The target is the RapGH repressor from *Brevibacillus laterosporus*, possibly just one domain of it: MNNLLGDTLQKLRKEKKLSLRAVGEITGLSYGYVRDIEIGINRKTDSPMIPTPDTLRKFAQAYDYPYQDLMRIAGHLEDASGHLILDDPNISDENKELFRKILDLPPDQYDLVKNIINNFKNEIK
The binder is a nanobody, and this is its starting sequence: QVQLQESGGGLVQPGGSLRLSCAASGTILRNYRNGWYRQAPGKERELVASIGHFGLTTYAESVEGRFTISRDNVKNTLYLQMNSLKPEDTAMYYCRDFRHGSWGQGTQVTVSS

Folding the sequences together gives this model.
């Protein structure tokens, strides 16, 4: 997973001369979660860390930085079905949460689930 | 194909120093975040230090002030300078390229009198 988002967030924090704990207080996020986002890897699962749009809004507000630029840097546009789904206001919160869980899977398990879903979609038609 | 080769581990007395190296091929380290992890017997692998695209670093609290991560862009090599070593630092140390999620084979560090 490309970690340009995490590197950019670390750069913005350093430019504001804020500690991880200070950002945690401003955003309401834990110190460890802010650190994991900057590193780009979830410490517990060893999986890529993909911040939600709500989390990106908190960073944008904290750093006085354009939200749209963080969304572009996060790389949502090329193979972004999960991210586009998470931004879609017509998708239920329950379904958004399911997609978040799928996106958190290790890459080989993610590919397996994706293939299973695609096979069911073809059969339903 | 990404290949990562760690070296520089060994047996050292408490308070001593070691410098770990990770030579990389199949990736350009300076373009991405890379890091050192360690795994002690019976424990989970933990991130020790990382260095990002802009050269900004992170450290585990247990090693901050004692360990220094650096990168040589010409040699495409990642380093970990380990000073004031403690028995608690005993572990297998792994280099990781975060772009591809690739791991090296590891190099053993043992801190014992």
């Amino acid at each position: 997973m490309n970690n340009l988002l995490g590197d950019t967030l670390q750069k913005l924090r350093k430019e504001k001369k804020l500690s991880l704990r200070a950002v945690g207080e401003i955003t309401g996020l834990s110190y460890g979660y802010v650190r994991d986002i900057e590193i780009g890897i979830n410490r517990k699962t060893d999986s890529p860390m993909i911040p939600t749009p709500d989390t990106l809004r908190k960073f944008a507000q904290a750093y006085d930085y354009p939200y749209q630029d963080l969304m572009r840097i996060a790389g949502h546009l090329e193979d972004a079905s999960g991210h586009l789904i998470l931004d879609d206001p017509n998708i239920s919160d329950e379904n958004k949460e399911l997609f978040r869980k799928i996106l958190d899977l290790p890459p080989d398990q993610y590919d397996l689930v994706k293939n299973i879903i695609n096979n069911f979609k073809n059969e339903i038609k | 194909q990404v290949q990562l080769q760690e070296s520089g581990g060994g047996l050292v007395q408490p308070g001593g120093s070691l410098r770990l190296s990770c030579a990389a091929s199949g990736t350009i380290l300076r373009n991405y975040r890379n890091g050192w992890y360690r795994q002690a017997p019976g424990k989970e692998r933990e991130l020790v230090a990382s260095i990002g695209h802009f050269g900004l670093t992170t450290y585990a609290e247990s090693v901050e002030g004692r360990f220094t991560i650096s990168r040589d862009n010409v040699k495409n090599t990642l380093y970990l300078q380990m000073n004031s070593l403690k028995p608690e630092d005993t572990a297998m140390y792994y280099c990781r390229d975060f772009r591809h999620g690739s791991w090296g084979q590891g190099t053993q560090v043992t801190v014992s009198s």

Binder residues are numbered sequentially along the chain, not by an antibody scheme. The structures and the outcomes below all come from computation; nothing here has been measured.

The site combines helices and loops. One helix offers Leu4, Asp7, Gln10 and Lys11, a mix of greasy, acidic, polar and basic groups. Nearby are Arg35 and Ile39 on another helix, then Ile41 and Asp46 in loops. In the starting model, the binder's Arg33 (CDR1) forms a salt bridge with Asp7, and its Arg96 (CDR3) forms one with Asp46. CDR2 lies along the first helix, while Leu47 and Phe98 rest against Ile39.

## Trial 1: Leu56 to Asp

Leu56 sits in CDR2, against the target's Gln10 and Lys11. Does mutating it to Asp compromise predicted binding relative to the incumbent?

Yes, by a wide margin, so the starting design stays the incumbent. The model no longer places Asp56 with any certainty. Asp is smaller and charged, so the likely cost is Leu's greasy surface, which any attraction to Lys11 doesn't seem to repay.

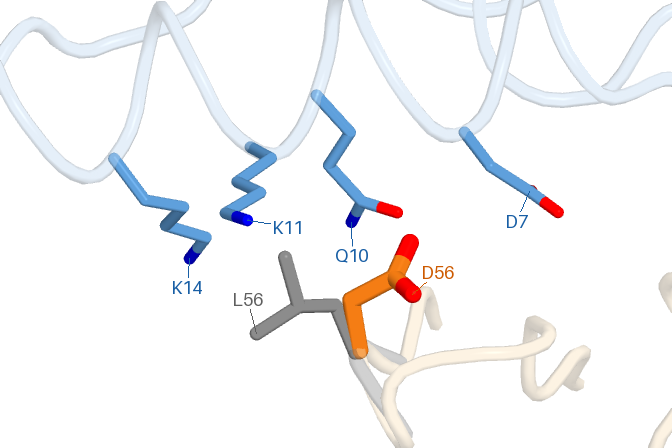
Close-up of Leu56 to Asp, the variant laid onto the earlier design's pose, with target residues Asp7, Gln10, Lys11 and Lys14; the old side chain is gray, the new one orange and the target blue. Each close-up shows one of several predicted models, with close polar atoms joined by dashes; some don't hold up in repeat predictions, and the text doesn't count them.

## Trial 2: Ile28 to Asn, Leu56 to Phe, Thr58 to Asp

Ile28 (CDR1) has no steady target contact, Leu56 rests on Gln10 and Lys11, and Thr58 (CDR2) only grazes Gln10, Arg35 and Ile39. Gain, loss or no change in predicted binding from the three mutations together?

Gain, and this becomes the incumbent. Phe56 now reaches Lys14 as well as Gln10 and Lys11, and Asp58 forms a salt bridge with the target's Arg35. Opposite charges probably help at position 58, though the trial can't divide the credit among the three.

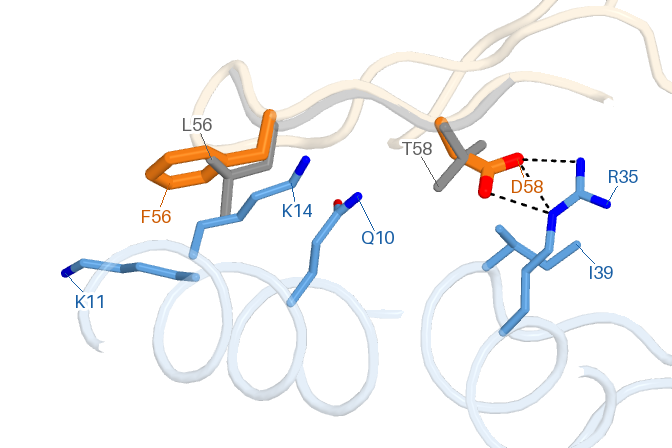
Leu56 to Phe and Thr58 to Asp, the old binder laid onto the new pose, near Gln10, Lys11, Lys14, Arg35 and Ile39.

## Trial 3: Arg33 to Gly, Arg99 to Ser

Arg33 pairs with Asp7, hydrogen-bonds to Gln10 and lies on Ile39. Arg99, in CDR3, packs against Met1 and shares a backbone-to-backbone hydrogen bond with it. How do these two mutations alter the predicted interaction?

They diminish it severely, and the incumbent stays. The modelled interface loses its definition. Gly has no side chain to answer Asp7's charge, a plausible cause, but Arg99 changes too, so the blame is shared.

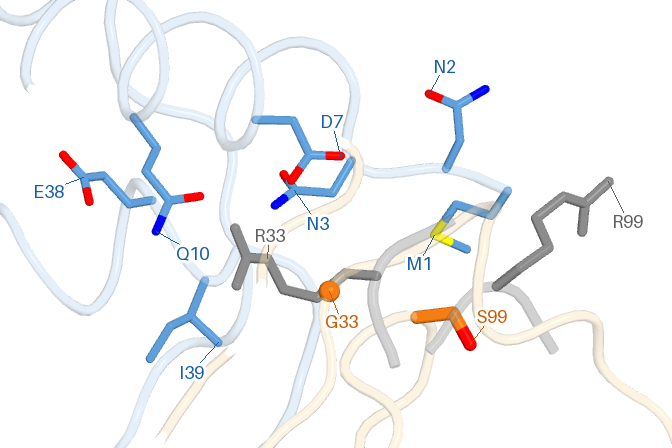
Arg33 to Gly and Arg99 to Ser, with target residues Met1, Asn2, Asn3, Asp7, Gln10, Glu38 and Ile39.

## Trial 4: Tyr32 to Phe

Tyr32 is a CDR1 residue with no steady target contact in the incumbent. How does trimming it to Phe alter the way the binder is predicted to recognise the target?

Recognition is essentially unchanged, and the incumbent is kept. Phe32 makes no steady contact either. The mutation removes only a hydroxyl, which apparently has no important job in this pose.

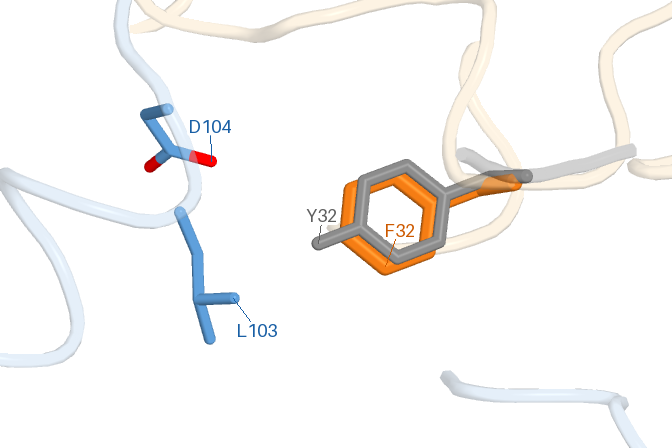
Tyr32 to Phe, with target residues Leu103 and Asp104.

## Trial 5: Asn31 to Trp

Asn31, also in CDR1, has no steady contact with the target. Suppose Trp took its place: what would happen to binding?

It would likely improve, according to the prediction, and the mutation is carried forward. Yet Trp31 shows no steady target contact either, so the contacts don't explain the gain.

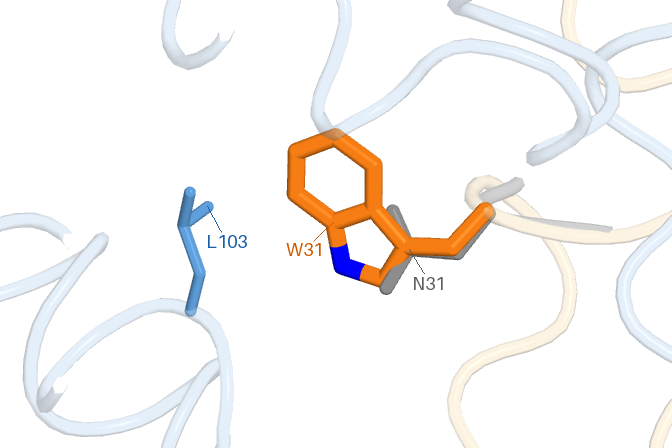
Asn31 to Trp, with target residue Leu103.

## Trial 6: Phe54 to Leu, Phe56 to Trp, Arg99 to Tyr

Phe54 (CDR2) covers Leu4, Asp7 and Lys11; Phe56 covers Gln10, Lys11 and Lys14; Arg99 packs on Met1. Do the three mutations compromise predicted binding?

Yes, heavily, and the incumbent stands. None of the new side chains gets a reliable position. Three contact residues change size or shape at once, which may upset the fit, but no single one can be blamed.

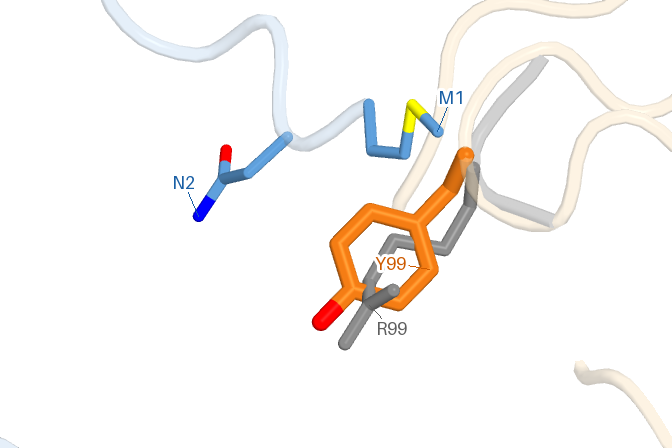
Arg99 to Tyr, the variant laid onto the earlier design's pose, with Met1 and Asn2 of the target.

## Trial 7: Phe54 to Val, Phe56 to Met, Tyr59 to Leu

The two Phe residues hold the same helix contacts as before, and Tyr59 (CDR2) hydrogen-bonds to Arg35 through its backbone. Gain, loss or no change?

A large predicted loss; the incumbent remains. The model can't settle the altered loop. All three aromatic rings are gone, so lost flat, greasy surface is a reasonable suspicion, with the shares unknown.

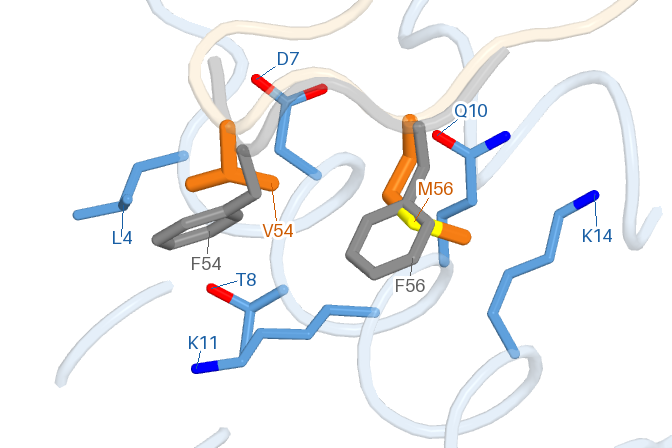
Phe54 to Val and Phe56 to Met, the variant laid onto the earlier design's pose, near Leu4, Asp7, Thr8, Gln10, Lys11 and Lys14.

## Trial 8: Phe56 to Ser, Phe98 to Gln

Phe56 lies over Gln10, Lys11 and Lys14, while Phe98, in CDR3, packs on Ile41. What does swapping both for polar residues do to the predicted interaction?

It weakens it greatly, and the incumbent holds. No dependable arrangement emerges for either residue. Polar Gln is probably a poor partner for greasy Ile41, and small Ser covers little, though the two effects can't be separated.

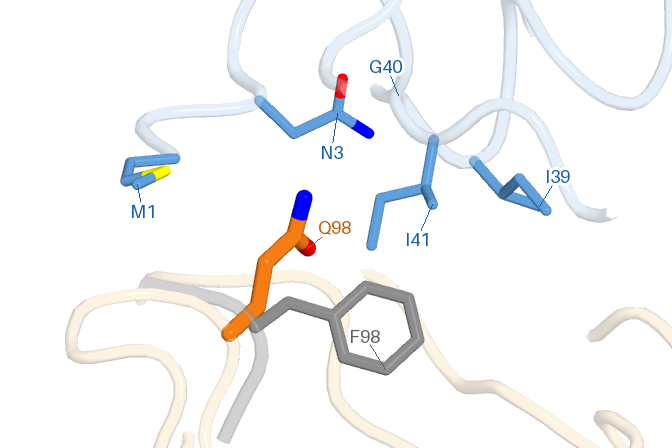
Phe98 to Gln, the variant laid onto the earlier design's pose, with Met1, Asn3, Ile39, Gly40 and Ile41.

## Trial 9: Phe56 to Tyr, Asp58 to Gly

Phe56 keeps its three helix contacts in the incumbent, and Asp58 holds its salt bridge with Arg35 while touching Ile39. How does this pair of mutations alter predicted recognition?

Recognition worsens sharply, so the incumbent stays. Tyr56 still covers Gln10, Lys11 and Lys14, but Gly58 merely brushes Gln10. The missing charge opposite Arg35 is the likelier cause, though Tyr56 isn't cleared.

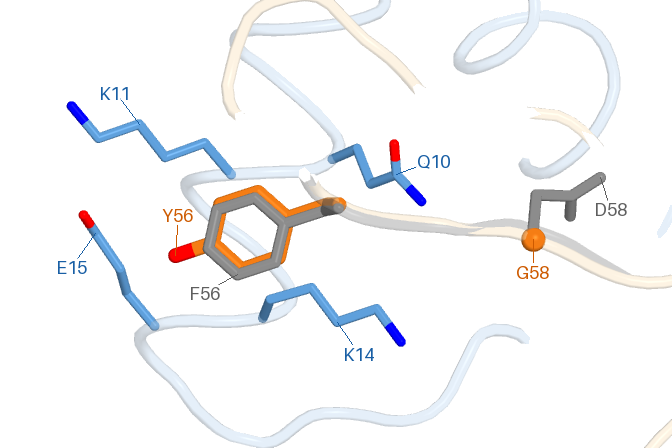
Phe56 to Tyr and Asp58 to Gly, the old binder laid onto the new pose, near Gln10, Lys11, Lys14 and Glu15.

## Trial 10: Arg33 to Pro, Phe56 to Met

Arg33 still pairs with Asp7, bonds to Gln10 and rests on Ile39; Phe56 still lies on the first helix. Suppose Pro and Met replaced them. What would happen to binding?

It would probably weaken a great deal, and the incumbent is retained. The modelled binding mode becomes unreliable. Pro carries no charge for Asp7, which fits the result, but Met56 may contribute.

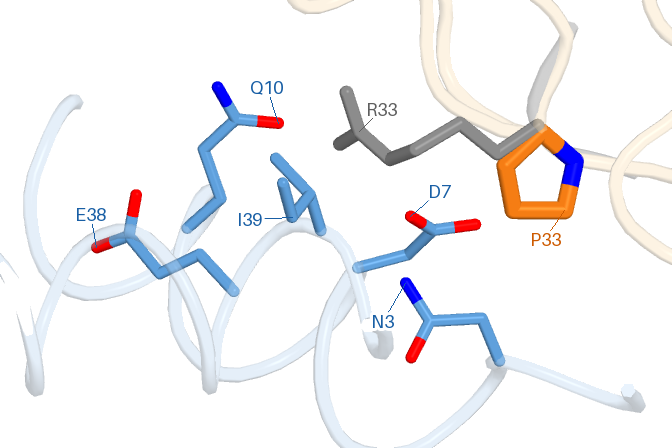
Arg33 to Pro, the variant laid onto the earlier design's pose, with Asn3, Asp7, Gln10, Glu38 and Ile39.

## Trial 11: Phe56 to Tyr, Asp58 to Asn

Phe56 covers Gln10, Lys11 and Lys14, and Asp58 pairs with Arg35 beside Ile39. Does the double mutation, with Asn close to Asp in size, compromise predicted binding?

Yes, by a wide margin; the incumbent stays. Tyr56 keeps its contacts, while Asn58 keeps Ile39 but loses Arg35, and the whole pose shifts. Asn has no negative charge, so similar size seems not to be enough.

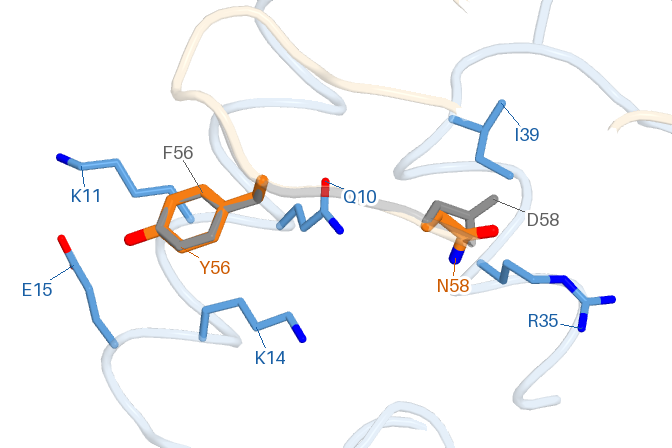
Phe56 to Tyr and Asp58 to Asn, the old binder laid onto the new pose, with Gln10, Lys11, Lys14, Glu15, Arg35 and Ile39.

## Trial 12: Gly52 to Arg, Thr57 to Tyr

Both residues are in CDR2. Gly52 just grazes Asp7, and Thr57 hydrogen-bonds to Gln10 through its backbone. Gain, loss or no change from the much larger pair?

Loss, and a large one by prediction; the incumbent is unchanged. The model finds no trustworthy placement for either. The added bulk may not fit here, whatever charge attraction Arg52 might offer Asp7.

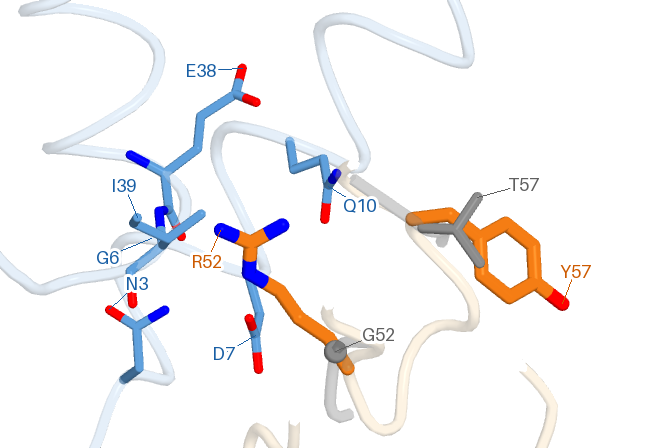
Gly52 to Arg and Thr57 to Tyr, the variant laid onto the earlier design's pose, with Asn3, Gly6, Asp7, Gln10, Glu38 and Ile39.

## Trial 13: His53 to Met, Phe98 to Ile

His53 (CDR2) packs on Asp7 and hydrogen-bonds to it through its backbone; Phe98 packs on Ile41. How do the two mutations change the predicted interaction?

They enhance it, and this design becomes the incumbent. Met53 keeps the backbone bond and adds contacts with Asn2 and Leu4, while Ile98 touches both Ile39 and Ile41. The pose shifts too: Tyr32 now meets Met1 and Asn2, and Arg99 hydrogen-bonds to Asn3. Greasy side chains meeting greasy neighbours probably help, but the two mutations aren't tested apart.

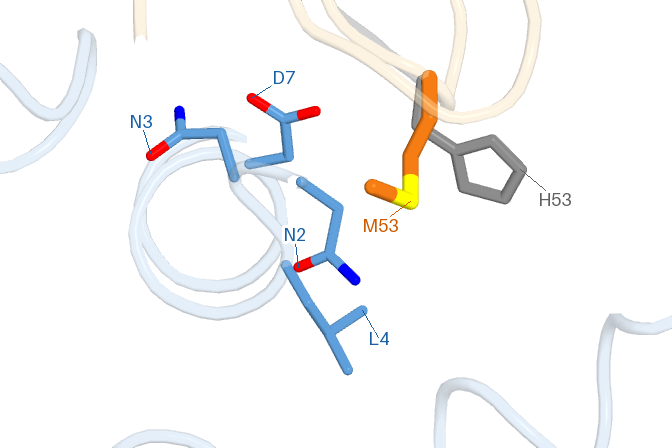
His53 to Met, with target residues Asn2, Asn3, Leu4 and Asp7.

## Trial 14: Met53 to Tyr, Phe56 to Asn, Asp58 to Tyr

Met53 touches Asn2, Leu4 and Asp7, Phe56 spans Gln10 to Lys14, and Asp58 pairs with Arg35. How do the three mutations alter predicted recognition?

It worsens drastically, and the incumbent stays. The model loses confidence in how CDR2 sits. Asp58's charge and Phe56's greasy ring both disappear, either of which could matter; Tyr53 can't be judged alone.

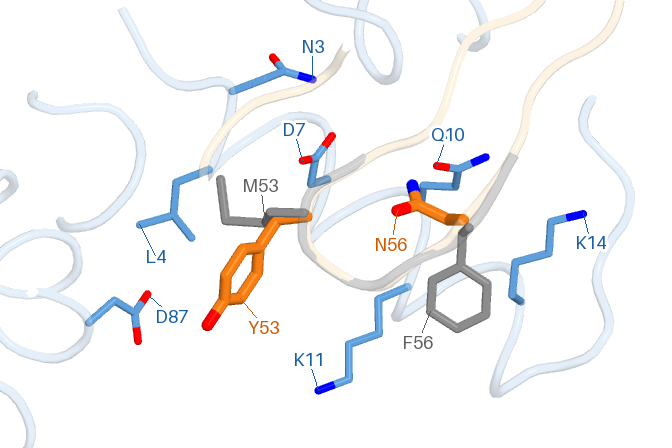
Met53 to Tyr and Phe56 to Asn, the variant laid onto the earlier design's pose, with Asn3, Leu4, Asp7, Gln10, Lys11, Lys14 and Asp87.

## Trial 15: Tyr32 to Trp

Tyr32 now packs on Met1 and Asn2. Suppose the larger Trp were introduced there. What would happen to binding?

It would probably weaken, a plain loss rather than a collapse, and the incumbent is kept. Trp32 touches the same two residues, so the contacts leave the drop unexplained.

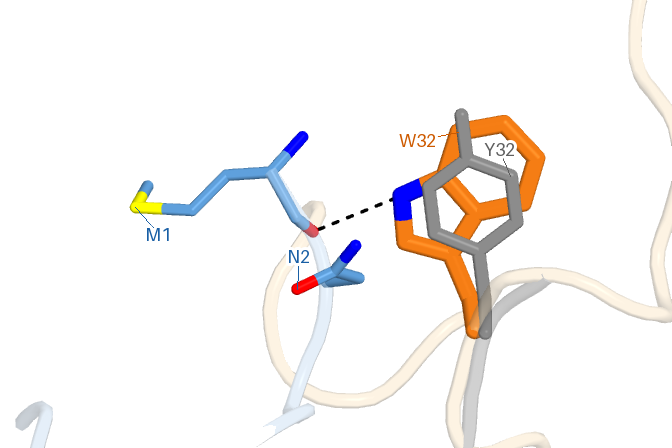
Tyr32 to Trp, the old binder laid onto the new pose, with Met1 and Asn2.

## Trial 16: Phe54 to Leu

Phe54 packs on Leu4, Asp7 and Lys11. Does Leu, changed here on its own, compromise predicted binding?

Yes, severely, so the incumbent stands. Leu54 keeps Asp7 and Lys11 but gives up Leu4. New contacts appear elsewhere: Asn28 with Pro107, Arg30 in a salt bridge with Asp111, and Arg99 bonding to Asn2's backbone. They evidently don't compensate, perhaps because Leu offers less greasy surface than Phe.

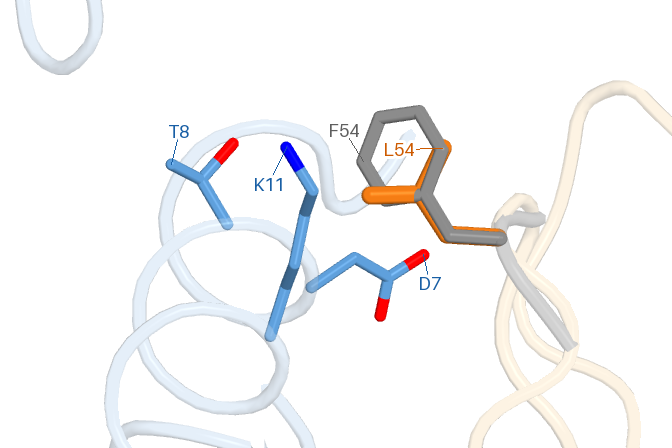
Phe54 to Leu, the old binder laid onto the new pose, with Asp7, Thr8 and Lys11.

## Trial 17: Tyr32 to His, Arg96 to His

Tyr32 packs on Met1 and Asn2, and Arg96 forms the salt bridge with Asp46. Gain, loss or no change from two His residues?

A large predicted loss; the incumbent remains. His32 scarcely meets Met1 and Asn2, His96 has no steady contact, and Ile98 loses Ile39 as the pose shifts. The lost charge pair with Asp46 is a likely factor, but not an isolated one.

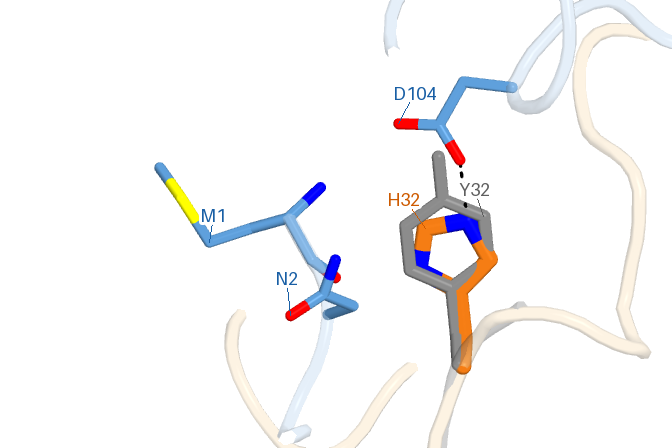
Tyr32 to His, the old binder laid onto the new pose, with Met1, Asn2 and Asp104.

## Trial 18: Ser50 to Glu

Ser50, in CDR2, lightly touches Ile39. What does Glu do to the predicted interaction?

It diminishes it greatly, and the incumbent is kept. The modelled interface is no longer dependable. A larger, charged side chain is probably unwelcome beside greasy Ile39.

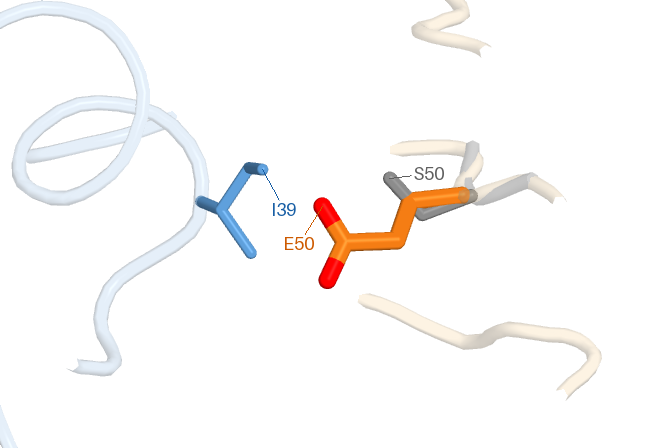
Ser50 to Glu, the variant laid onto the earlier design's pose, with Ile39.

## What this target wants from a binder

The best design overall is the one formed in trial 13, predicted to be far better than the start: QVQLQESGGGLVQPGGSLRLSCAASGTNLRWYRNGWYRQAPGKERELVASIGMFGFTDYAESVEGRFTISRDNVKNTLYLQMNSLKPEDTAMYYCRDIRHGSWGQGTQVTVSS

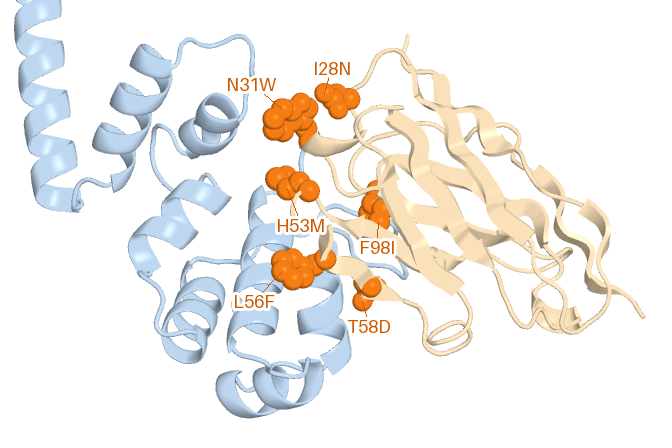
The whole final complex, target pale blue and binder pale orange, with the side chains that differ from the start as orange spheres.

The predictions favor a CDR2 that lays greasy surface along the first helix. Position 54 wants Phe: Leu alone costs a great deal. Position 56 seems to want a large greasy residue, with Phe in the best design; Asp alone fails there, while the other replacements were tried only in company. Met at 53 sits well by Asn2, Leu4 and Asp7.

Charges need matching partners. Asp58 faces Arg35, and every later design without it fares far worse, always with other mutations present. Arg33 facing Asp7 and Arg96 facing Asp46 look similarly valuable, with the same caveat. In CDR3, Ile98 suits Ile39 and Ile41, whereas polar Gln appears in a failed pair.

Tyr32 is best left alone: Phe matched it in an earlier pose, but Trp hurt in the later one. Trp31 helps for reasons the contacts don't show. What to avoid is a charge at position 50 and, more tentatively, bulk at 52 and 57.